User: The target is a CHAP domain-containing protein from Gordonia.

Target sequence: MQRARVVDVVREQYEHNPAGTTYSQGVTEPRCADFVSWTMREAGVPLRNPNSGSWRIPGVATLTDHLRDVGRLRPATYRPTPGDIVLYDKPSPMGQHTNVVVAVAGDEITTVGGNERDGVTLRTYRQGSDPGIIGYGVLVD

Starting minibinder: MSRKRLRVRFGGRSFELDERTLSFFIRLFESSDDLSDEERRALRRFKKYRRKLRRVDTEEVDLRVPRSAIRAVWDVILRSL

A model of the two together, with the target as the first chain:
Amino acid sequence: MQRARVVDVVREQYEHNPAGTTYSQGVTEPRCADFVSWTMREAGVPLRNPNSGSWRIPGVATLTDHLRDVGRLRPATYRPTPGDIVLYDKPSPMGQHTNVVVAVAGDEITTVGGNERDGVTLRTYRQGSDPGIIGYGVLVD
Amino acid sequence: MSRKRLRVRFGGRSFELDERTLSFFIRLFESSDDLSDEERRALRRFKKYRRKLRRVDTEEVDLRVPRSAIRAVWDVILRSL
């Protein structure tokens, strides 16, 4: 239920591909964590920024640390499910990044994220092919 | 092989689909029961696109994909949840 709601919010954003400032309250910051924060709020399960108390966690490092602190960060060996997020850092070709898992098949995952090459984009890759995946955020039950 | 990409245009946007993602879409449809007519048409389109991608020598193929084919992918994704 909640996972389907998260994925449906992502679908809507993928189909519309709005400007990145939609997610950042008009600020030109890294949009990938803004996309995640915004998506979770629209799905009715807002994050809580440990610094500000608001729903918006704009930084990937802050988001990763927060998820670790609250016991919601799973290691890179975890098998994610739709609605989970991926946390990346070097040496990933994504760099410091985050996006949303929308489908899983075998060892392949499909993600959608903001601030990707052409805005809100969809990718499928083998889970083990990216050595820079820190782990997975389990944002809903 | 997986470096070739399909540049997709949809509602004024552009994004890339590589062969791995295209194969995932095809597998998603083929493993689903009771596809609608629209979903079966989408499957045929994605198979055609994959054949075209495999034939060309360039790194990118520029194609327009109808909104209904993208909607069909999402309908199947969401139905499987």
């Amino acid at each position: 239920m909640q996972r389907a709601r998260v994925v449906d919010v992502v679908r809507e954003q993928y189909e519309h591909n709005p400007a990145g400032t939609t997610y950042s309250q008009g600020v030109t910051e890294p949009r990938c964590a803004d996309f995640v924060s915004w998506t979770m709020r629209e799905a009715g399960v807002p994050l809580r920024n440990p610094n500000s108390g608001s729903w918006r966690i704009p930084g990937v490092a802050t988001l990763t640390d927060h998820l670790r602190d609250v016991g919601r960060l799973r290691p890179a060996t975890y098998r994610p499910t739709p609605g989970d997020i991926v946390l990346y850092d070097k040496p990933s070709p994504m760099g410091q990044h985050t996006n949303v898992v929308v489908a899983v098949a075998g060892d392949e995952i499909t993600t959608v994220g903001g601030n990707e090459r052409d805005g809100v984009t969809l990718r499928t890759y083998r889970q083990g092919s990216d050595p820079g995946i820190i782990g997975y955020g389990v944002l809903v039950d | 092989m997986s470096r070739k990409r399909l540049r997709v245009r949809f509602g004024g946007r552009s994004f890339e689909l590589d062969e791995r993602t295209l194969s995932f879409f095809i597998r998603l449809f083929e493993s689903s029961d009771d596809l609608s007519d629209e979903e079966r048409r989408a499957l045929r389109r994605f198979k055609k696109y994959r054949r075209k991608l495999r034939r060309v020598d360039t790194e990118e193929v520029d194609l327009r994909v109808p909104r209904s084919a993208i909607r069909a992918v999402w309908d199947v994704i969401l139905r499987s949840l």

Model: All structures and outcomes here are computed predictions, with no binding measurements behind them.

User: Is the Leu81Val variant worse at binding than the starting design?

Model: No, it is predicted to be equivalent. At the binder's C-terminus, valine keeps leucine's contacts with target Ala4, Val7 and Pro82 and adds Arg3. Either aliphatic side chain seems to suit this mostly nonpolar patch. The starting sequence remains the working design.

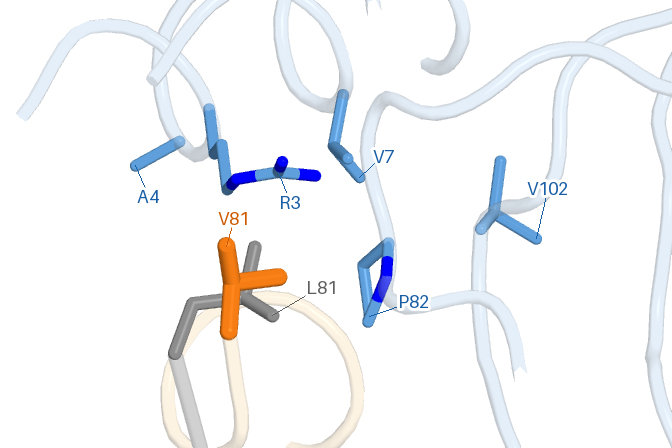
Leu81Val near target Arg3, Ala4, Val7 and Pro82, with the old side chain gray, the new one orange and target residues blue. Here and below, any dashes link polar atoms that lie close in one sampled model; the text goes by what most predictions agree on, which may be fewer bonds.

User: Does Glu16Phe, in the binder's second strand, reduce affinity?

Model: No, predicted affinity seems steady. Glutamate forms a salt bridge with target Arg117 but sits near the negative Asp118. Phenylalanine rests against Asp118, removing both attraction and repulsion, which may cancel. Glu16 stays.

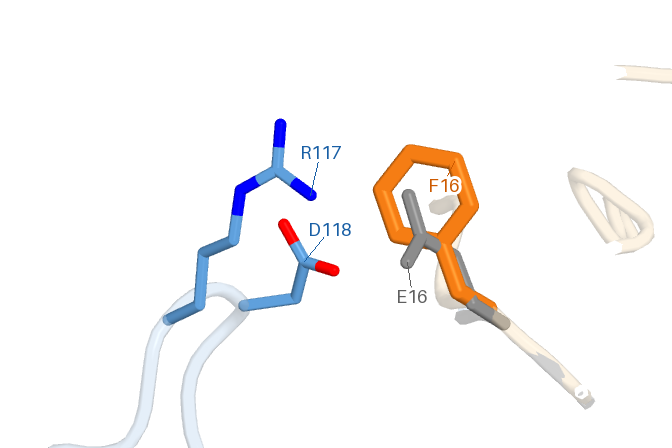
Glu16Phe beside target Arg117 and Asp118.

User: Is Phe15Arg, on the same strand, expected to increase affinity?

Model: Yes, an increase is expected. Phenylalanine contacts only target Tyr14. Arginine keeps that contact, hydrogen-bonds to the backbone of Tyr14 and Val120, and reaches Asn17, Asp118 and Thr121. Its long stem and hydrogen-donating tip probably suit a site with both a ring and available carbonyls. Binder Phe10 also gains contact with target Tyr14. Arg15 joins the working design.

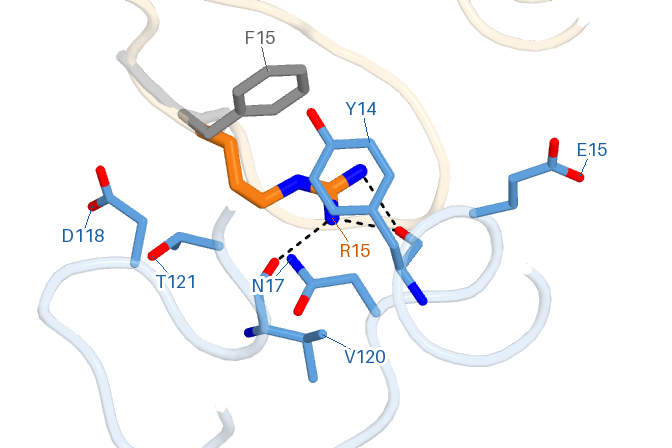
Phe15Arg among target Tyr14, Asn17, Asp118, Val120 and Thr121.

User: What happens to affinity with Arg20Ser, in the binder's first helix?

Model: It holds steady in the model. Arginine forms a salt bridge with target Glu108 and lies against Thr124 and Tyr125, whereas serine only grazes Thr124. New contacts, from binder Glu16's backbone to target Asp118 and from binder Thr21 to target Leu122, may compensate. Arg20 is kept.

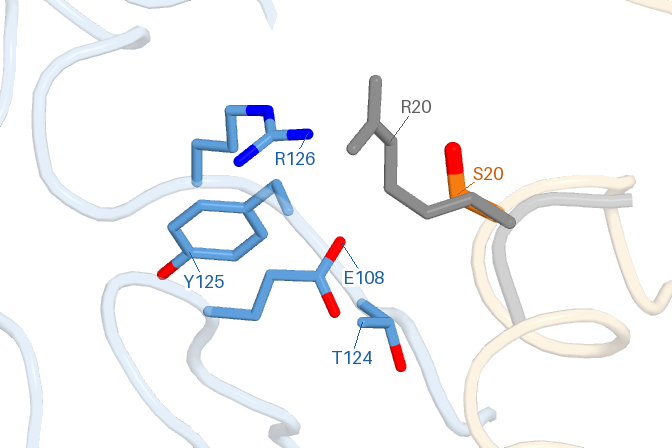
Arg20Ser near target Glu108, Thr124 and Tyr125.

User: Suppose someone swaps in Arg15Ile, Phe24Gln and Arg71Tyr together. Is that an upgrade?

Model: No, a predicted downgrade, so none is kept. Ile15 still touches target Tyr14 but cannot make arginine's hydrogen bonds. In the first helix, Gln24 gives up ring contact with target Ala103 and Thr110, meets Ala105, and hydrogen-bonds to Thr110 and the Glu108 backbone. In the third, Tyr71 leans on target Glu15, which arginine only brushes. Losing Arg15 is a plausible cause, but the effects cannot be separated.

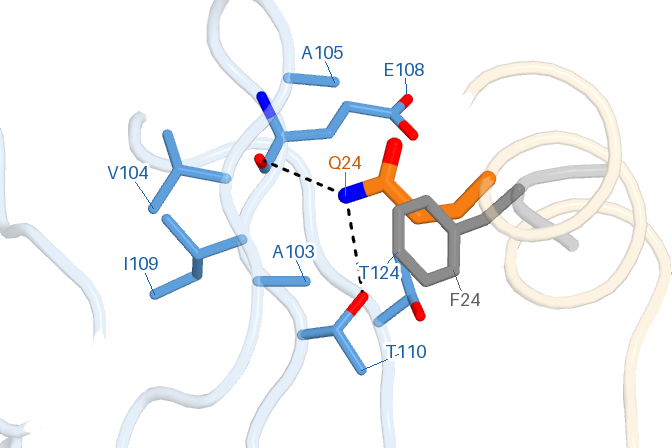
Phe24Gln near target Ala103, Ala105, Glu108, Thr110 and Thr124.

User: Tell me if Thr21Ile, in the first helix, compromises binding.

Model: No, predicted binding is intact. Threonine's hydrogen bond to the backbone of target Thr124 gives way to nonpolar contact with Leu122, apparently an even trade, although binder Arg15 and Arg20 lose touch with target Asp118 and Tyr125, respectively. Thr21 stays.

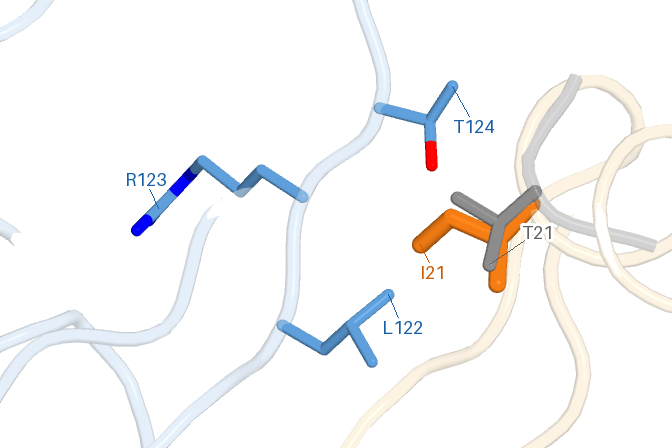
Thr21Ile beside target Leu122 and Thr124.

User: Is the Trp74Leu variant worse than the working design?

Model: Yes, it is predicted to be far worse. From the binder's third helix, tryptophan spans target Arg11, Tyr14, Val102 and Val112. With leucine, the model cannot place the binder reliably, so its contacts are unknown. Leucine is probably too small to cover this largely hydrophobic surface. Trp74 stays.

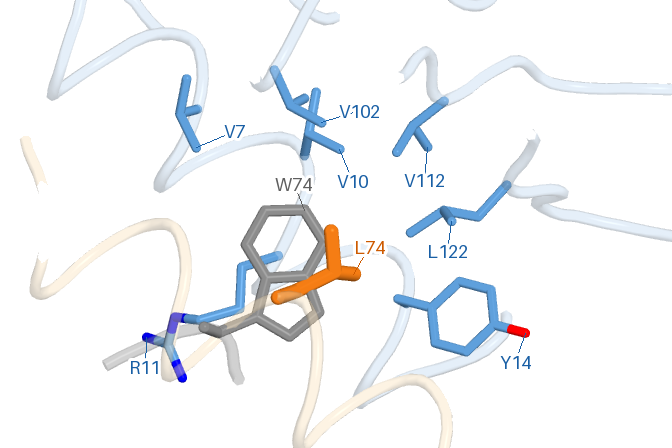
Trp74Leu among target Arg11, Tyr14, Val102 and Val112.

User: Does Phe10Val, in the binder's first strand, reduce affinity?

Model: Yes, predicted affinity falls. Phenylalanine touches target Tyr14 and Glu15, while the shorter valine reaches only Glu15. Binder Arg15 also loses contact with target Asp118 and Thr121, so the ring may help organize this region. Phe10 is retained.

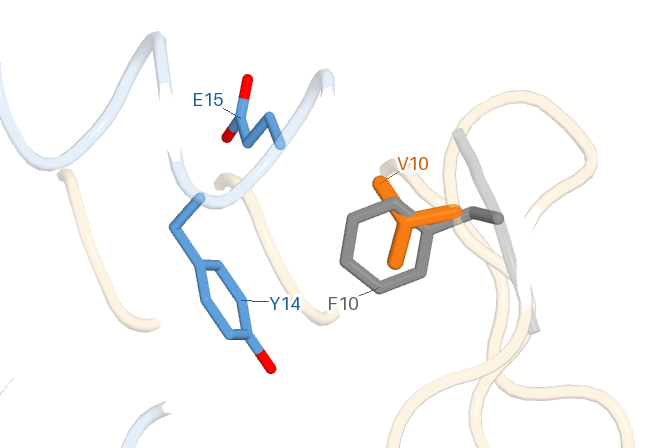
Phe10Val beside target Tyr14 and Glu15.

User: Are Phe24Leu, Trp74Phe and Leu81Ile together expected to increase affinity?

Model: No change is expected, and the working design stands. Leu24 shifts from target Ala103 and Thr110 toward Ala105 and Glu108. Phe74 keeps target Arg11 and Val102, exchanging Tyr14 and Val112 for Val7 and Leu122. Ile81 keeps leucine's contacts and adds target Arg3. Given the leucine result, an aromatic ring may be what binder position 74 needs, though phenylalanine is not tested alone.

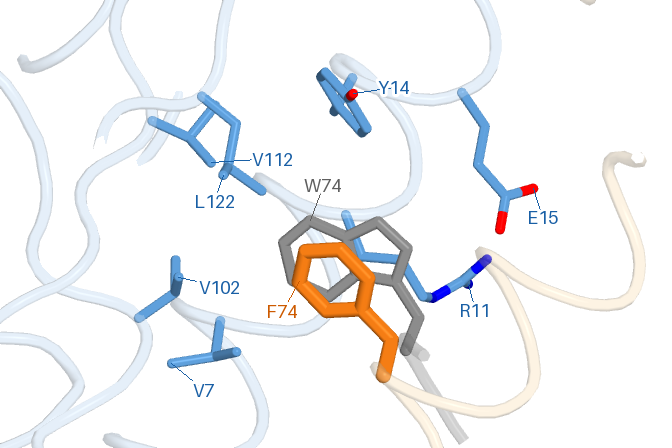
Trp74Phe among target Val7, Arg11, Tyr14, Val102, Val112 and Leu122.

User: What happens to affinity with Pro66Phe, in the third helix?

Model: Predicted affinity rises. Proline has no stable target contact, and phenylalanine only skims target Tyr14. Meanwhile binder Phe10 loses target Tyr14 and Glu15, and binder Arg15 loses Asp118, so the contacts do not explain the gain. An effect on the binder's own fold is possible. Phe66 is carried forward.

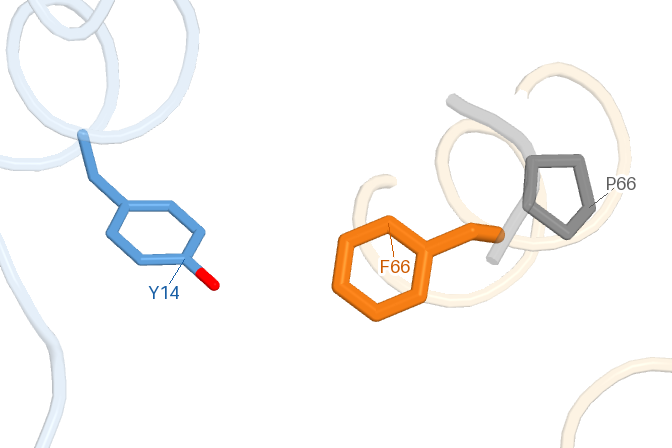
Pro66Phe near target Tyr14.

User: Suppose Leu81Val goes into this new working design. Is that an upgrade?

Model: No, the predictions make it a wash. Valine again adds target Arg3 to the contacts with Ala4, Val7 and Pro82, while binder Trp74 slips off target Val7. The terminus appears tolerant, and Leu81 stays.

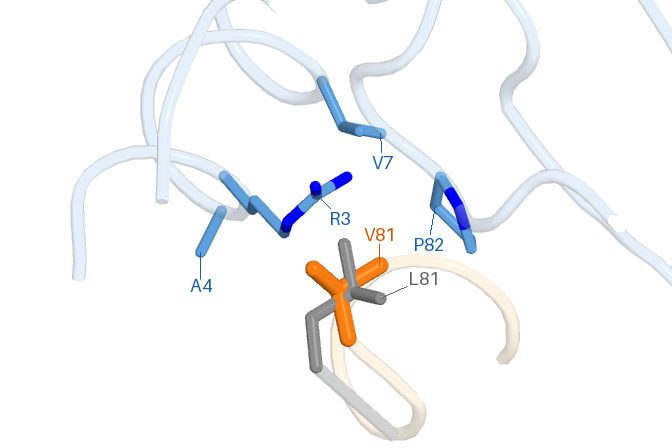
Leu81Val beside target Arg3, Ala4, Val7 and Pro82.

User: Tell me if combining Arg13Tyr, Arg15Phe and Leu78Phe compromises binding.

Model: Yes, predicted binding is severely compromised, and all three are dropped. Beforehand, binder Arg13 in the second strand brushes target Asn17, Arg15 hydrogen-bonds to the target backbone, and Leu78 in the third helix sits against target Val7 and Asp8. Afterward, no dependable arrangement of the complex emerges. Phenylalanine cannot supply Arg15's bonds, but this variant cannot single out a cause.

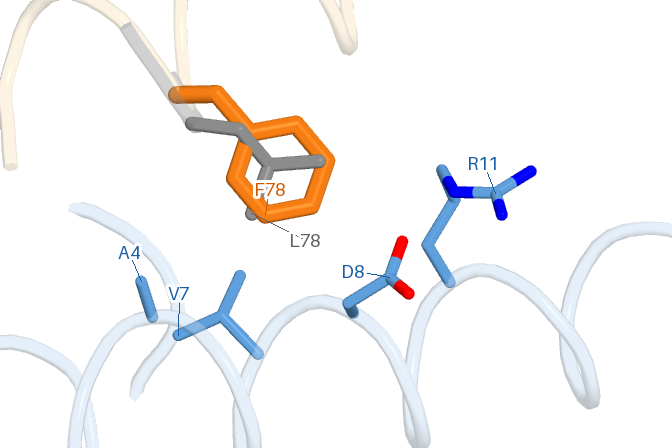
Leu78Phe near target Ala4, Val7, Asp8 and Arg11.

User: Is the Arg64Glu variant worse than the working design?

Model: No, it is equivalent in the model. Neither side chain at this third-helix position makes lasting contact with the target, which probably explains why reversing the charge matters so little. Arg64 stays.

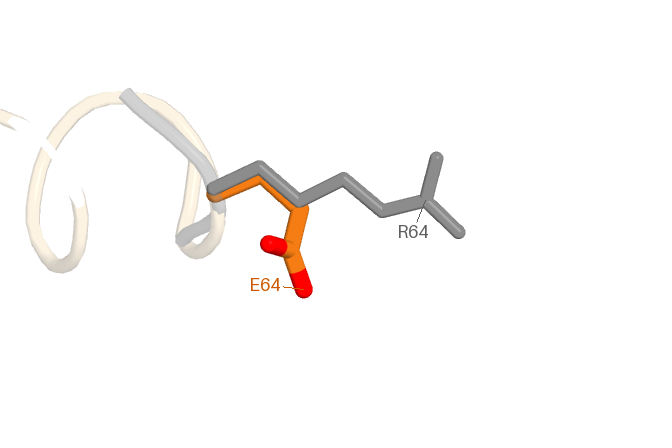
Arg64Glu, with no target residue close enough to draw.

User: Does Phe66Met reduce affinity?

Model: Yes, computed affinity decreases. Phenylalanine's light touch on target Tyr14 disappears with methionine, and that contact seems too slight to explain the result. Since both proline and methionine trail phenylalanine, the ring itself may matter, beyond simply removing proline from a helix. Phe66 stays.

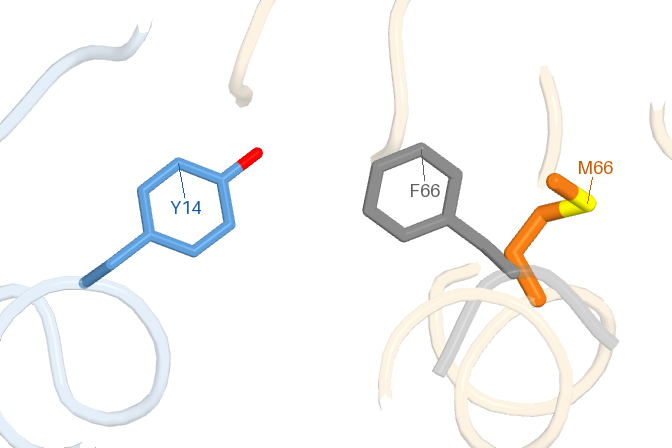
Phe66Met near target Tyr14.

User: Are Glu19Leu, Phe24Ala and Arg27Gln, all in the first helix, expected to increase affinity?

Model: Yes, an increase is expected, and all three enter the working design. Binder position 19 has no persistent target contact either way. Phe24 covers target Ala103 through Ala105, Glu108, Thr110 and Thr124, while alanine touches only Glu108. Gln27 trades a salt bridge with target Glu108 for contact with Ala105.

Elsewhere, binder Leu17 gains target Leu122, binder Phe25 gains Thr110, and binder Thr21 gains a hydrogen bond to the Thr124 backbone. Less bulk may let the helix settle against the target's strands, but no single mutation can take the credit.

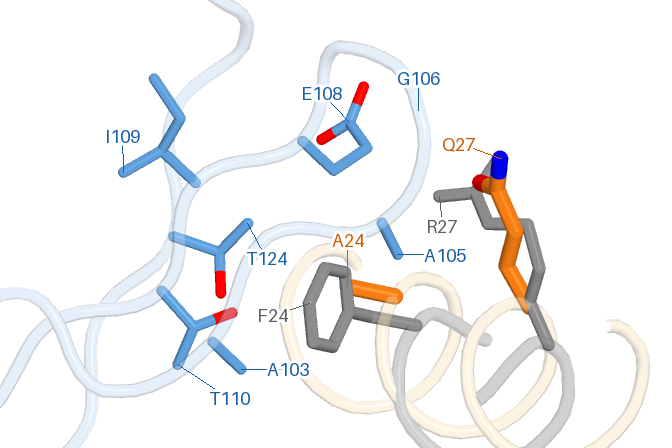
Phe24Ala and Arg27Gln near target Ala103, Ala105, Glu108, Thr110 and Thr124.

User: What happens to affinity when Glu16Lys is introduced?

Model: It is predicted to hold steady. Lysine turns the like-charge pairing with target Asp118 into a salt bridge. That looks favorable, but surface salt bridges often add little because water competes for both charges. Glu16 stays.

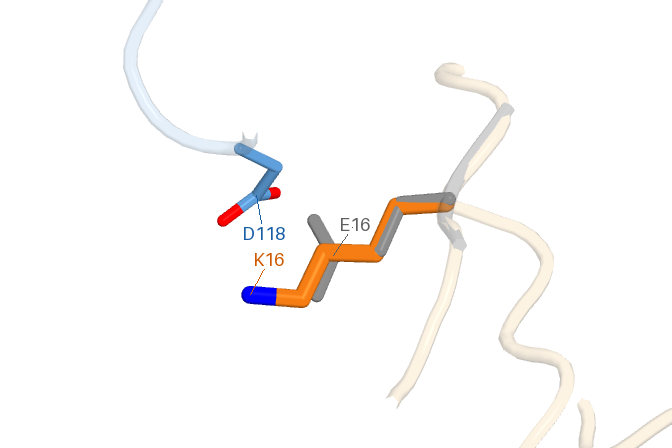
Glu16Lys beside target Asp118.

User: Suppose someone swaps in Leu78Phe alone. Is that an upgrade?

Model: No, a large predicted downgrade. The ring keeps leucine's contacts with target Val7 and Asp8 and adds Arg11, while binder Arg5 comes near the like-charged target Arg117. The extra bulk may disturb how the two helices meet. This mutation could also account for the earlier loss alongside Arg13Tyr and Arg15Phe. Leu78 stays.

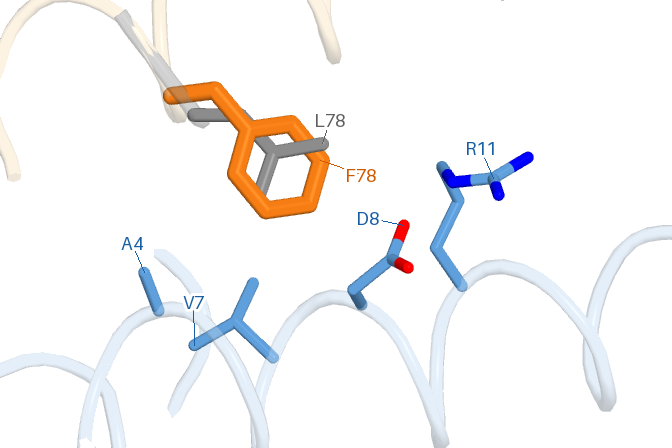
Leu78Phe against target Val7, Asp8 and Arg11.

User: Tell me if Glu16Trp compromises binding.

Model: Yes, heavily, according to the prediction. Tryptophan replaces repulsion from target Asp118 with a hydrogen bond, and binder Phe10 and Arg15 regain target Glu15 and Thr121, respectively. However, binder Leu17, Thr21 and Ala24 lose their links to target Leu122, Thr124 and Glu108, and binder Arg5 approaches target Arg117. Phenylalanine is tolerated here in the starting design, so tryptophan's greater size, or the changed surroundings, may shift the binder. Glu16 stays.

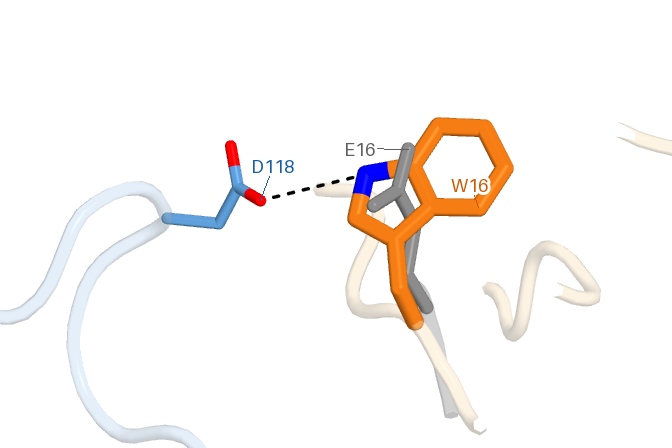
Glu16Trp beside target Asp118.

User: Which design is best overall, and what does this target want?

Model: The best carries Phe15Arg, Glu19Leu, Phe24Ala, Arg27Gln and Pro66Phe. It is predicted to bind far better than the start, with a confidently modelled interface.

Final sequence: MSRKRLRVRFGGRSRELDLRTLSAFIQLFESSDDLSDEERRALRRFKKYRRKLRRVDTEEVDLRVFRSAIRAVWDVILRSL

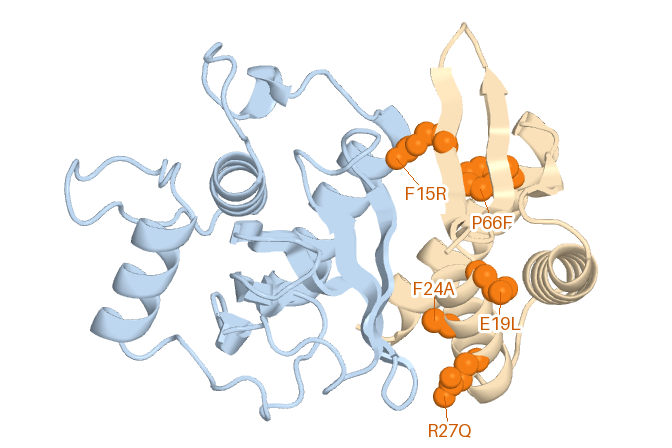
The final complex, with the target pale blue, the binder pale orange and side chains that differ from the start as orange spheres.

The predictions favor a large aromatic at binder position 74, where tryptophan covers target Val7, Arg11, Tyr14, Val102 and Val112. Nearby, they favor leucine at binder position 78, against target Val7 and Asp8, and a branched aliphatic residue at 81. Binder position 15 does best with arginine, which bonds to the backbone of target Tyr14 and Val120. Phenylalanine is preferred at binder positions 66 and 10, although neither has much final contact with the target.

Along the target's strands, the favored arrangement puts binder Leu17 and Phe25 against target Leu122 and binder Thr21 against Thr124, with Leu19, Ala24 and Gln27 supported only as a set. The salt bridges tested at binder positions 16 and 20 matter little.

The predictions argue against shrinking binder Trp74 to leucine or Phe10 to valine, replacing Phe66 with methionine, and placing phenylalanine at 78 or tryptophan at 16, where a new local contact comes with much weaker modelled binding.